# Interface edits in a nanobody against a bacterial HIT domain-containing protein

Target, a bacterial HIT domain-containing protein: MNDCPFCWIAAGHLSAHHVLQDEHTLAFLDIRPATPGHTLVIPRTHARDLWDITQERHGQVAAMVHRVAALLKAALAPEGLNVRHNTGRAAGQDVPHYHVHVVPRRTGDGLRPGWTPPPAPPQELEQVLARITQAR

Starting nanobody, numbered sequentially along the chain: QVQLQESGGGLVQAGGSLRLSCAASGSISSFDFMGWYRQAPGKEREFVAAIFKSGKTNYRDSVKGRFTISRDNAKNTVYLQMNSLKPEDTAVYYCAASIVRGYRITTYWGQGTQVTVSS

In silico complex, binder last:
């Protein structure tokens, strides 16, 4: 048994507000929602983050995210959704169990849509791409 | 501060039994989790058994059917009954208790008690 609150929720040892579940995944409401209906989707099998989760289990989580998105659309009629995952402390990961946020959005909900940095020079893009291509 | 004190460890022949106890300095009904972990020399600490606030229990597969966790809220004590002991059960056994607030878990550990199973 890992010392992980999401593992405990998946095993039924901690309560949660369940949204959907299947054999491999679980979806439940975030206790600190950014907007009403903010849902977390997790694999039942522990994986720390995106680099740790297997491709198969990542795909199972993605399928559940799609089901949750359809359910939230029908139930809450949001104008949009944010779908995000944070891997690592630098990206804001707070629980070391892979989880995807599904956040309903509406005009005027007080959340910012993100950042809009200026375009990069083409030479910087080409240099970064060359480094990425070498690691393939 | 929560203090946990294990007792009941010792030397036992394979096939024998021991009962471990873990006494807490406060009410054990306040913990979301109480359980036992073990660590053999040169190995990582591994989960053995847990009892949750709900009363549900969970066991490592290799001990299912042989070990039973229980609690006595009046005595603030959690027990691990270990039957049909095998040499591979030899380890230092640690009691743990956890409180969950939000998505944060705070875990308190005992100092450990040695269990040695001779063949």
């Amino acid at each position: 048994m890992n010392d992980c609150p999401f593992c405990w929720i998946a095993a039924g040892h901690l309560s949660a507000h369940h949204v959907l579940q299947d054999e491999h995944t679980l979806a439940f409401l975030d206790i600190r929602p950014a907007t009403p209906g903010h849902t977390l989707v997790i694999p039942r099998t522990h994986a720390r983050d995106l680099w740790d989760i297997t491709q198969e289990r990542h795909g199972q989580v993605a399928a559940m995210v799609h089901r949750v998105a359809a359910l939230l659309k029908a139930a809450l009629a949001p104008e949009g959704l944010n779908v995000r995952h944070n891997t690592g402390r630098a990206a804001g990961q707070d629980v070391p169990h892979y989880h995807v946020h599904v956040v309903p959005r509406r005009t005027g909900d007080g959340l910012r849509p993100g950042w809009t940095p200026p375009p990069a020079p083409p030479q910087e893009l080409e240099q970064v791409l060359a480094r990425i291509t070498q690691a393939r | 501060q929560v203090q946990l004190q294990e007792s009941g460890g010792g030397l036992v022949q394979a096939g024998g039994s021991l009962r471990l106890s873990c006494a807490a300095s406060g009410s054990i009904s306040s913990f979301d989790f109480m359980g036992w972990y073990r660590q053999a020399p040169g190995k990582e600490r591994e989960f053995v058994a847990a009892i949750f606030k709900s009363g549900k229990t969970n066991y490592r597969d290799s001990v299912k059917g042989r070990f039973t966790i229980s609690r006595d809220n009046a005595k603030n004590t959690v027990y691990l009954q270990m039957n049909s002991l095998k040499p591979e059960d030899t380890a230092v056994y640690y009691c743990a208790a956890s409180i969950v607030r939000g998505y944060r878990i705070t875990t308190y550990w005992g100092q450990g008690t040695q269990v040695t199973v001779s063949s």

All structures and binding outcomes described here are computational predictions, not measurements.

## Candidate 1

The starting binder receives p.Phe33Tyr/p.Gly102Ala/p.Tyr103Phe. In CDR1, Phe33 rests on target Trp8. In CDR3, Gly102 grazes target Ile31, while Tyr103 contacts target Phe6, Ile31, Leu40 and Val95 and hydrogen-bonds to the Ile31 backbone.

With these edits, predicted binding is down against the start, which is retained. No reliable pose emerges. Losing the hydrogen-bonding hydroxyl of Tyr103 may contribute, but the edits cannot be separated.

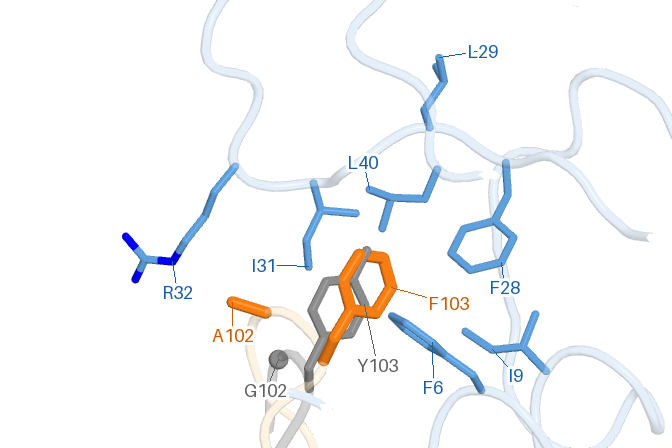
Binder edits p.Tyr103Phe/p.Gly102Ala near target Phe6, Ile31 and Leu40, with old side chains gray, new ones orange and target residues blue. Only one of the repeated predictions is pictured each time, with dashes for its possible hydrogen bonds; the text goes by what most predictions agree on, which may be fewer bonds.

## Candidate 2

The edit p.Phe52Lys replaces a CDR2 ring that lies against target Met1, Trp8 and His13.

Under this edit, modelled binding is worse, and the start remains the best design so far. The binder cannot be placed with confidence. A flexible, charged lysine is probably a poor substitute for a flat ring among these largely nonpolar and aromatic neighbours.

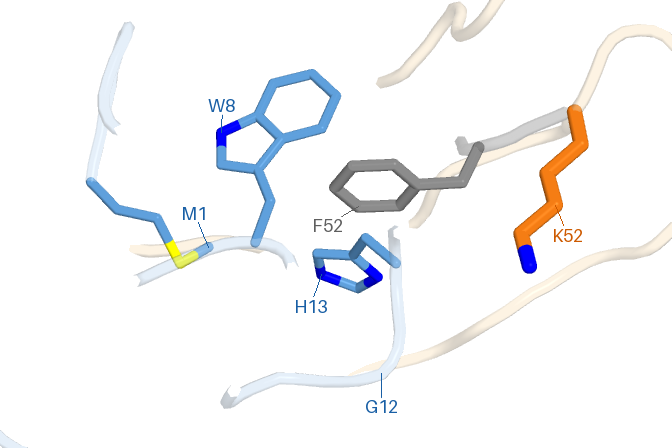
Binder edit p.Phe52Lys beside target Met1, Trp8 and His13.

## Candidate 3

In p.Phe33Met/p.Asn58Asp, the binder changes at Phe33, which touches target Trp8, and at CDR2 Asn58, which touches target Met1.

The prediction classes this mutant as strongly affinity-enhancing, and both edits are carried forward. Met33 and Asp58 keep the same partners, so the contacts alone do not explain the gain. Methionine may fit the tryptophan more easily, and aspartate may complement the target's positive amino terminus, but neither edit is tested alone.

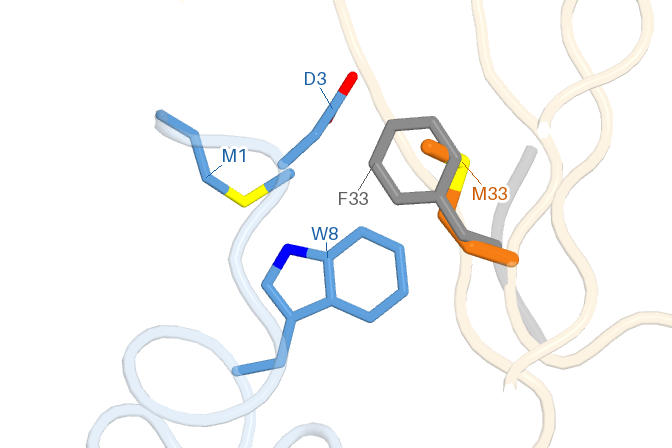
Binder edit p.Phe33Met with target Met1, Asp3 and Trp8.

## Candidate 4

The edit p.Asp58Leu exchanges the binder's new aspartate, next to target Met1, for a nonpolar residue of similar size.

The leucine form is predicted to grip the target less tightly than candidate 3 and is set aside. Leu58 still touches target Met1, which suggests that polarity or charge matters here beyond simple contact.

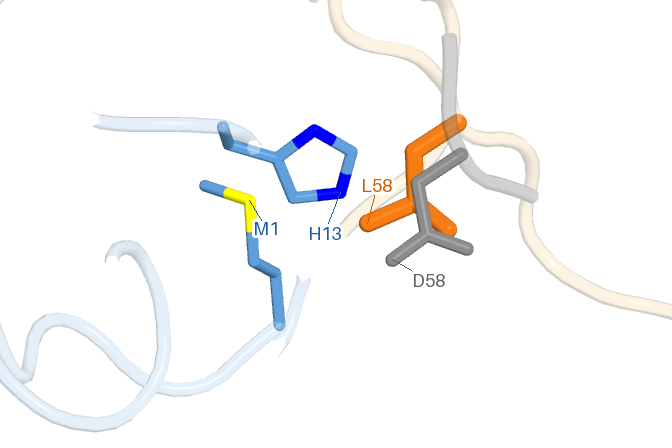
Binder edit p.Asp58Leu near target Met1 and His13.

## Candidate 5

The edits p.Phe52Ser/p.Tyr103Met replace two binder rings. Phe52 meets target Met1, Trp8 and His13; Tyr103 sits among target Phe6, Ile31, Leu40 and Val95.

In silico, the pair should lower affinity sharply, so candidate 3 stands. There is no dependable pose to inspect. Serine offers little packing surface and methionine cannot reproduce the tyrosine's hydroxyl bonding, so either could be responsible.

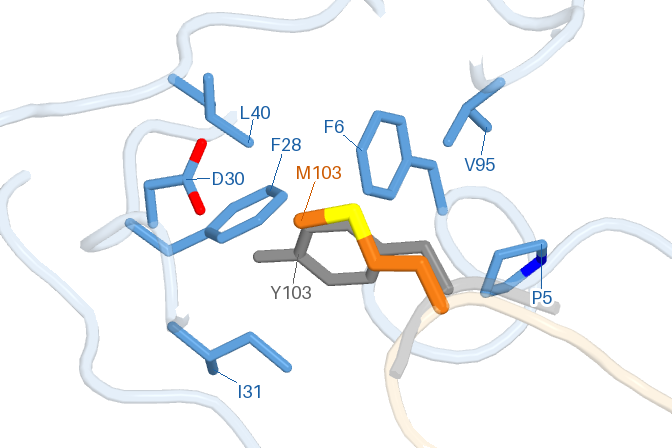
Binder edit p.Tyr103Met with target Phe6, Ile31, Leu40 and Val95.

## Candidate 6

The edit p.Lys56Ser shortens a CDR2 residue that leans on target His13 and hydrogen-bonds to the backbone of target Gly12.

This variant is kept: it is predicted to bind better than candidate 3. Ser56 gives up the Gly12 bond and forms one with target His13. A short hydroxyl side chain may make this link while sacrificing less freedom of motion than lysine does.

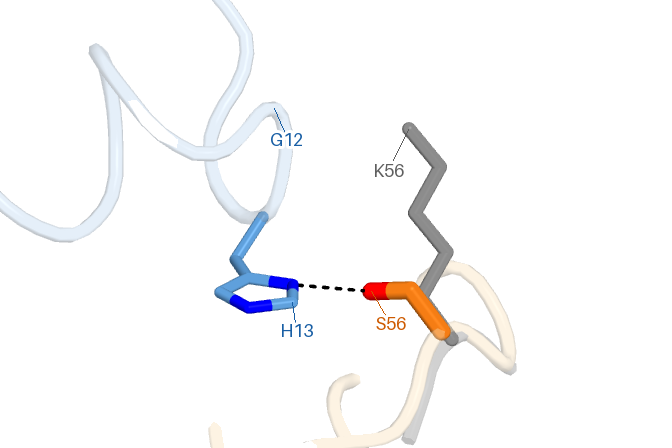
Binder edit p.Lys56Ser beside target Gly12 and His13.

## Candidate 7

The edit p.Ser54Val alters a CDR2 serine that only brushes target His13.

With valine on the binder, computed binding is essentially flat against candidate 6, and the edit is not adopted. Val54 rests against target His13, and binder Asp32 gains contact with target Leu14. These added contacts apparently bring little net benefit.

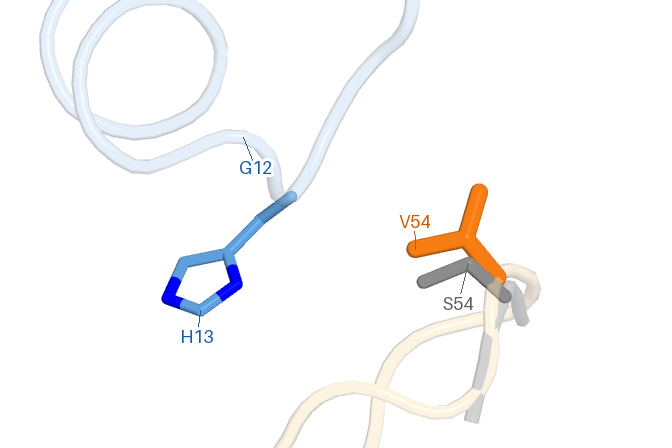
Binder edit p.Ser54Val near target Gly12 and His13.

## Candidate 8

This candidate carries p.Ser56His/p.Ser98Met/p.Tyr103Gln. Beforehand, binder Ser56 bonds to target His13, CDR3 Ser98 skims target Trp8, and Tyr103 contacts target Phe6, Phe28, Ile31, Leu40 and Val95.

Under these edits, predicted binding is much worse than for candidate 6, and the pose is uncertain. Polar glutamine may suit the hydrophobic patch poorly, although crowding by the larger residues at 56 and 98 is also possible.

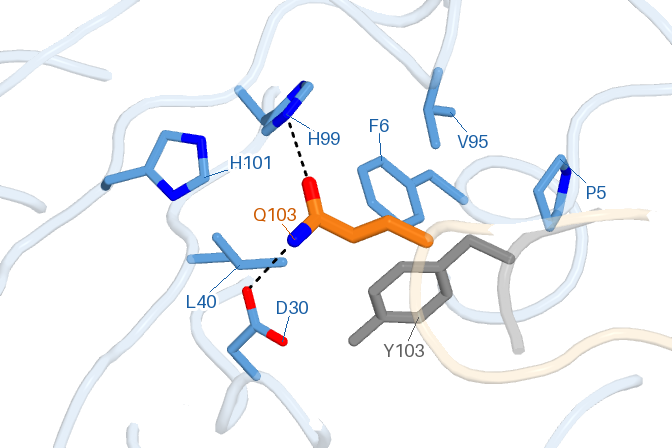
Binder edit p.Tyr103Gln with target Phe6, Asp30, Leu40 and Val95.

## Candidate 9

The pair p.Ser56Tyr/p.Asp58Leu changes binder Ser56, hydrogen-bonded to target His13, and Asp58, now in marginal contact with target Met1 and His13.

The mutant is computed to be strongly affinity-reducing relative to candidate 6, and its contacts cannot be assigned reliably. Leucine alone is unfavorable in candidate 4; a bulky tyrosine may additionally disrupt the short link to target His13.

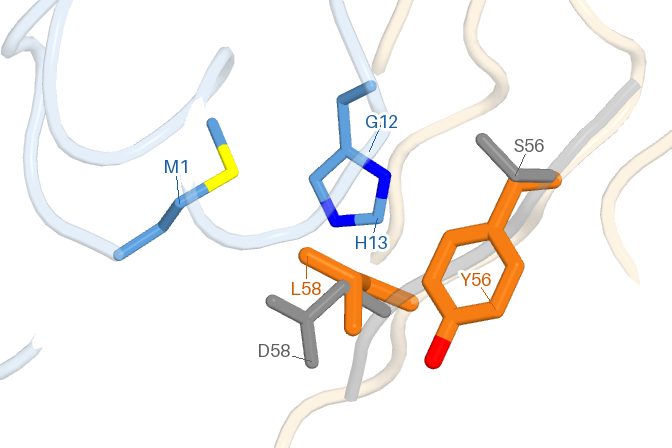
Binder edits p.Ser56Tyr/p.Asp58Leu near target Met1, Gly12 and His13.

## Candidate 10

The edit p.Ser56Thr adds a methyl group to the binder serine that bonds to target His13.

The threonine form is expected to grip the target about as tightly, so candidate 6 stays the best design so far. Thr56 preserves the hydrogen bond, consistent with a small hydroxyl-bearing residue being what counts here.

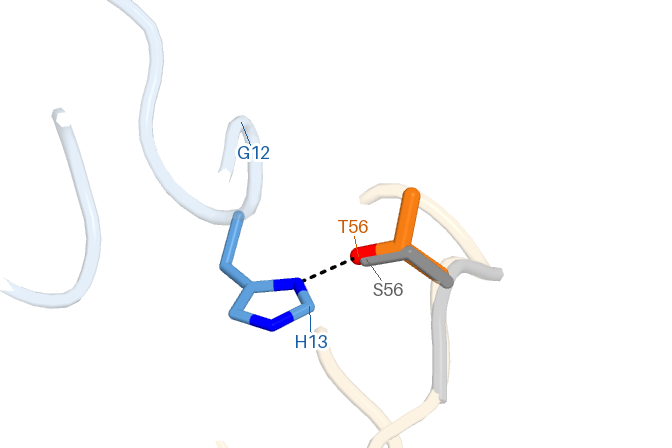
Binder edit p.Ser56Thr beside target Gly12 and His13.

## Candidate 11

The single edit p.Tyr103Ile replaces the CDR3 tyrosine that nestles among target Phe6, Phe28, Ile31, Leu40 and Val95 and bonds to the Ile31 backbone.

In silico, it should lower affinity greatly compared with candidate 6. Ile103 retains target Phe6 and Val95 and picks up Asp94, but loses Phe28, Ile31, Leu40 and the hydrogen bond. Hydrophobicity alone therefore seems insufficient: the site probably rewards the ring's reach, its hydroxyl, or both.

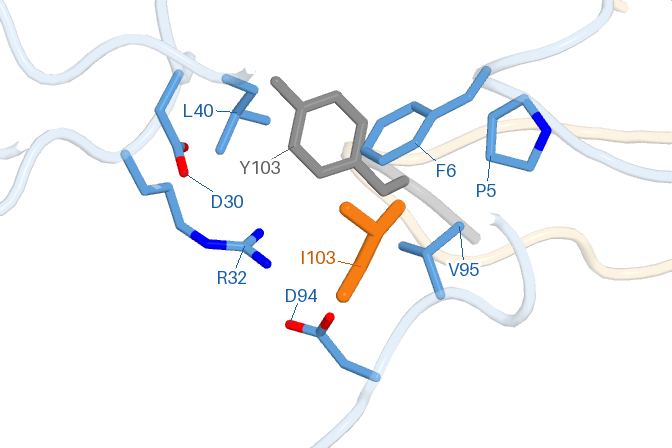
Binder edit p.Tyr103Ile with target Phe6, Leu40, Asp94 and Val95.

## Candidate 12

The edits p.Val100Pro/p.Tyr103Phe both fall in CDR3. Val100 lies against target Trp8 and Leu14, and Tyr103 occupies the patch around target Phe6 and Ile31.

This variant is dropped, as it is predicted to bind far worse than candidate 6. No convincing pose results. Proline may distort the loop, and phenylalanine lacks the hydroxyl; as in candidate 1, the cost of that loss is not isolated.

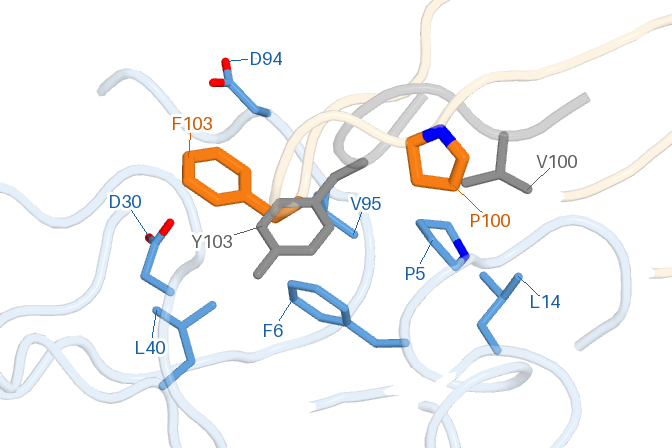
Binder edits p.Val100Pro/p.Tyr103Phe near target Phe6, Leu14, Leu40 and Val95.

## Candidate 13

The pair p.Phe52Leu/p.Asp58Asn alters CDR2, where Phe52 presses on target Met1, Trp8 and His13 and Asp58 lightly meets target Met1 and His13.

With both on the binder, modelled binding is far down against candidate 6, and the binding geometry is unresolved. Loss of the flat ring would agree with candidate 2, and loss of the negative charge with candidate 4.

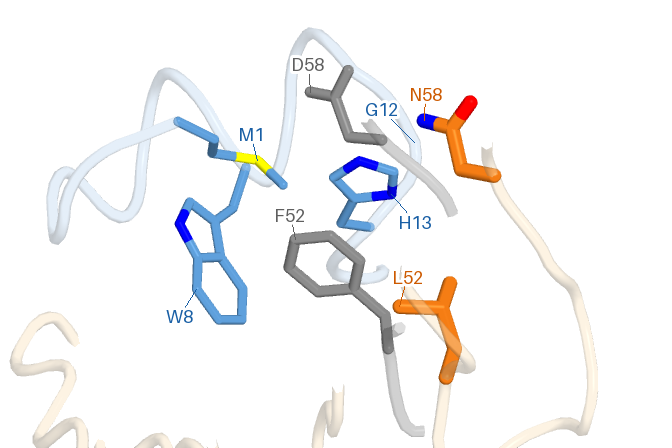
Binder edits p.Phe52Leu/p.Asp58Asn with target Met1, Trp8 and His13.

## Candidate 14

In p.Val100Met/p.Gly102Met, methionines replace binder Val100, which contacts target Trp8 and Leu14, and Gly102, which just reaches target Ile31.

Under these edits, predicted binding is much worse, leaving candidate 6 in place. Met100 touches target Pro5 and Leu14 but no longer Trp8, while Met102 lies against target Ile31 and Arg32. The new contacts may fail to offset the lost tryptophan packing, though either edit could also strain the loop.

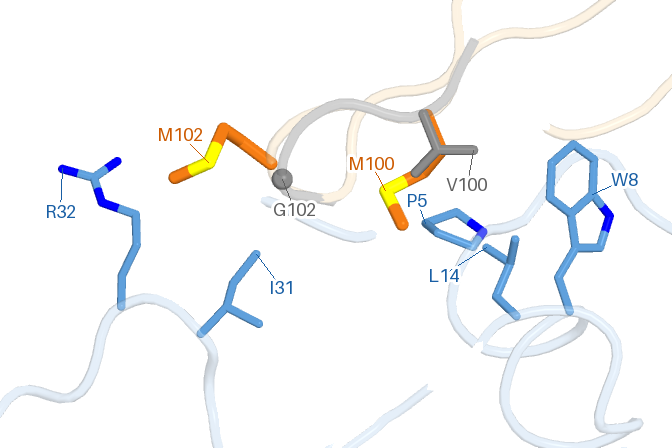
Binder edits p.Val100Met/p.Gly102Met with target Pro5, Trp8, Leu14, Ile31 and Arg32.

## Candidate 15

The edits p.Thr57Ile/p.Asp58Glu/p.Gly102Asn affect binder residues with only glancing contacts: Thr57 with target His13, Asp58 with target Met1 and His13, and Gly102 with target Ile31.

The predicted classification is affinity-enhancing, and this mutant replaces candidate 6 as the best design so far. Glu58 settles against target Met1 and His13 and hydrogen-bonds to the latter. Asn102 meets target Arg32, binder Asp32 gains target Leu14, and Ile57 has no consistent partner. Glutamate's extra reach plausibly helps, but the gain belongs to the three edits together.

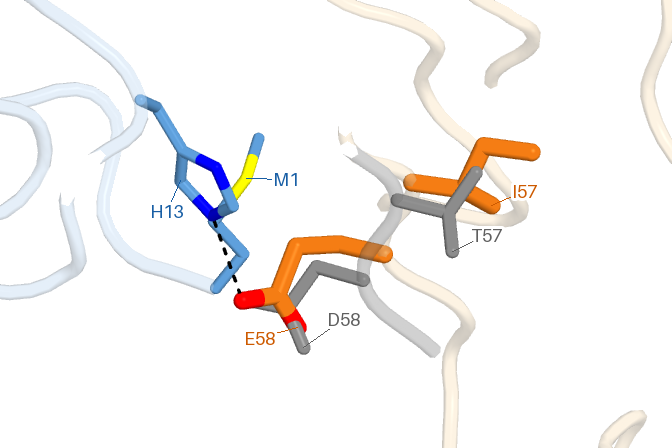
Binder edits p.Thr57Ile/p.Asp58Glu near target Met1 and His13.

## Candidate 16

The pair p.Ser56Thr/p.Val100Lys changes binder Ser56, bonded to target His13, and Val100, seated against target Trp8 and Leu14.

This form is predicted to grip the target far less tightly than candidate 15, with no trustworthy pose. Since threonine is neutral in candidate 10, albeit in an earlier background, the likelier cause is lysine bringing length and charge to a nonpolar contact.

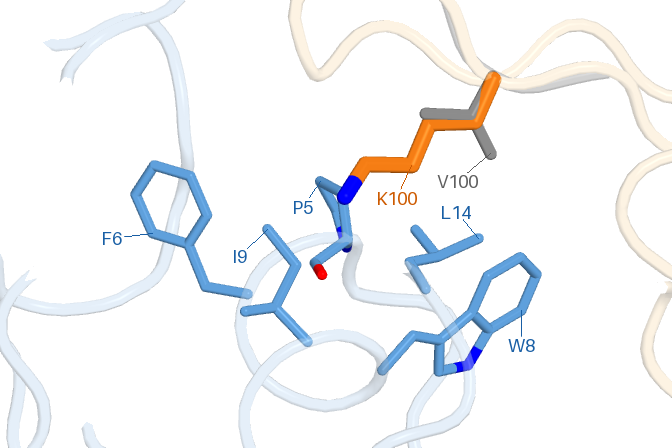
Binder edit p.Val100Lys, laid onto the earlier design's pose, with target Pro5, Trp8, Ile9 and Leu14.

## Candidate 17

This candidate carries p.Asp32Phe/p.Phe52Ser/p.Ser56Ile. In the binder, CDR1 Asp32 touches target Leu14, Phe52 contacts target Met1, Trp8 and His13, and Ser56 bonds to that histidine.

In silico, these edits should lower affinity steeply relative to candidate 15, and they are not kept. The binder's placement is uncertain. Removing both the ring at 52 and the hydroxyl at 56 could explain the drop, while the effect at 32 is unknown.

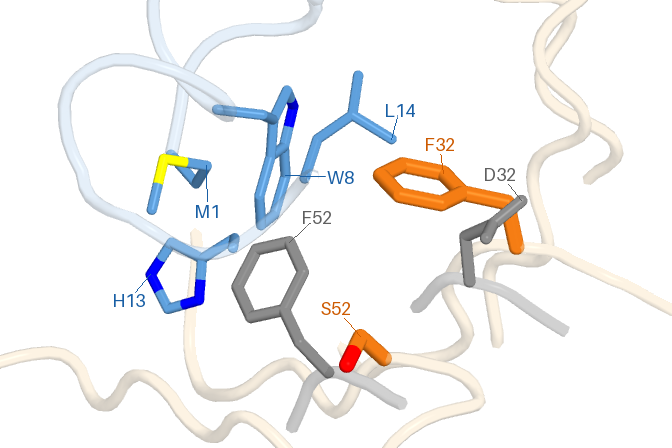
Binder edits p.Asp32Phe/p.Phe52Ser with target Met1, Trp8, His13 and Leu14.

## Final design and target preferences

Candidate 15 is the best overall and is predicted to bind far better than the start. It carries p.Phe33Met/p.Lys56Ser/p.Thr57Ile/p.Asn58Glu/p.Gly102Asn, and its interface is modelled with confidence.

Final sequence: QVQLQESGGGLVQAGGSLRLSCAASGSISSFDMMGWYRQAPGKEREFVAAIFKSGSIEYRDSVKGRFTISRDNAKNTVYLQMNSLKPEDTAVYYCAASIVRNYRITTYWGQGTQVTVSS

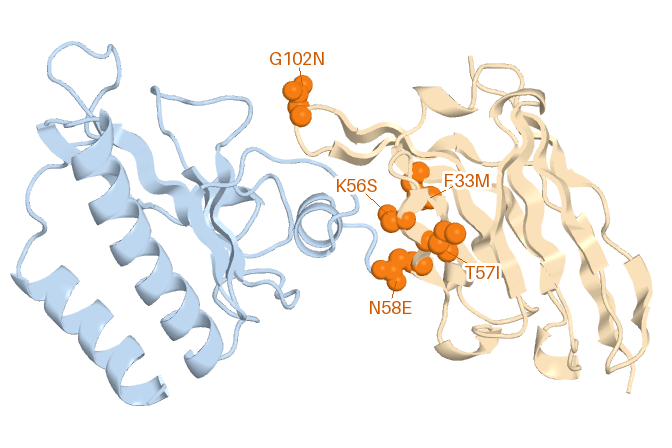
The whole final complex, with the target pale blue, the binder pale orange and side chains that differ from the start as orange spheres.

The predictions favor a binder that covers the target's nonpolar surface around Trp8 and Phe6. Binder Met33, Phe52, Val100 and Ile105 all contact target Trp8. Binder Tyr103 lies against target Phe6, Ile31, Leu40 and Val95 and bonds to the Leu29 and Ile31 backbones. Single edits support keeping Phe52 and Tyr103, whereas the case for flexible Met33 and compact, nonpolar Val100 rests on combined edits. Ile105 is untested, as are framework Tyr37 and Phe47, which meet target Asp3 and Met1, respectively.

Near target Met1 and His13, the predictions favor a small hydroxyl residue at binder position 56 and an acidic one at 58, with glutamate appearing alongside Ile57 and Asn102 in the best combination. They disfavor lysine at 52, leucine at 58 and isoleucine at 103, along with the combinations that put bulky residues at 56 or proline, methionine or lysine at 100. Extra contact alone, as with Val54, does not ensure better predicted binding.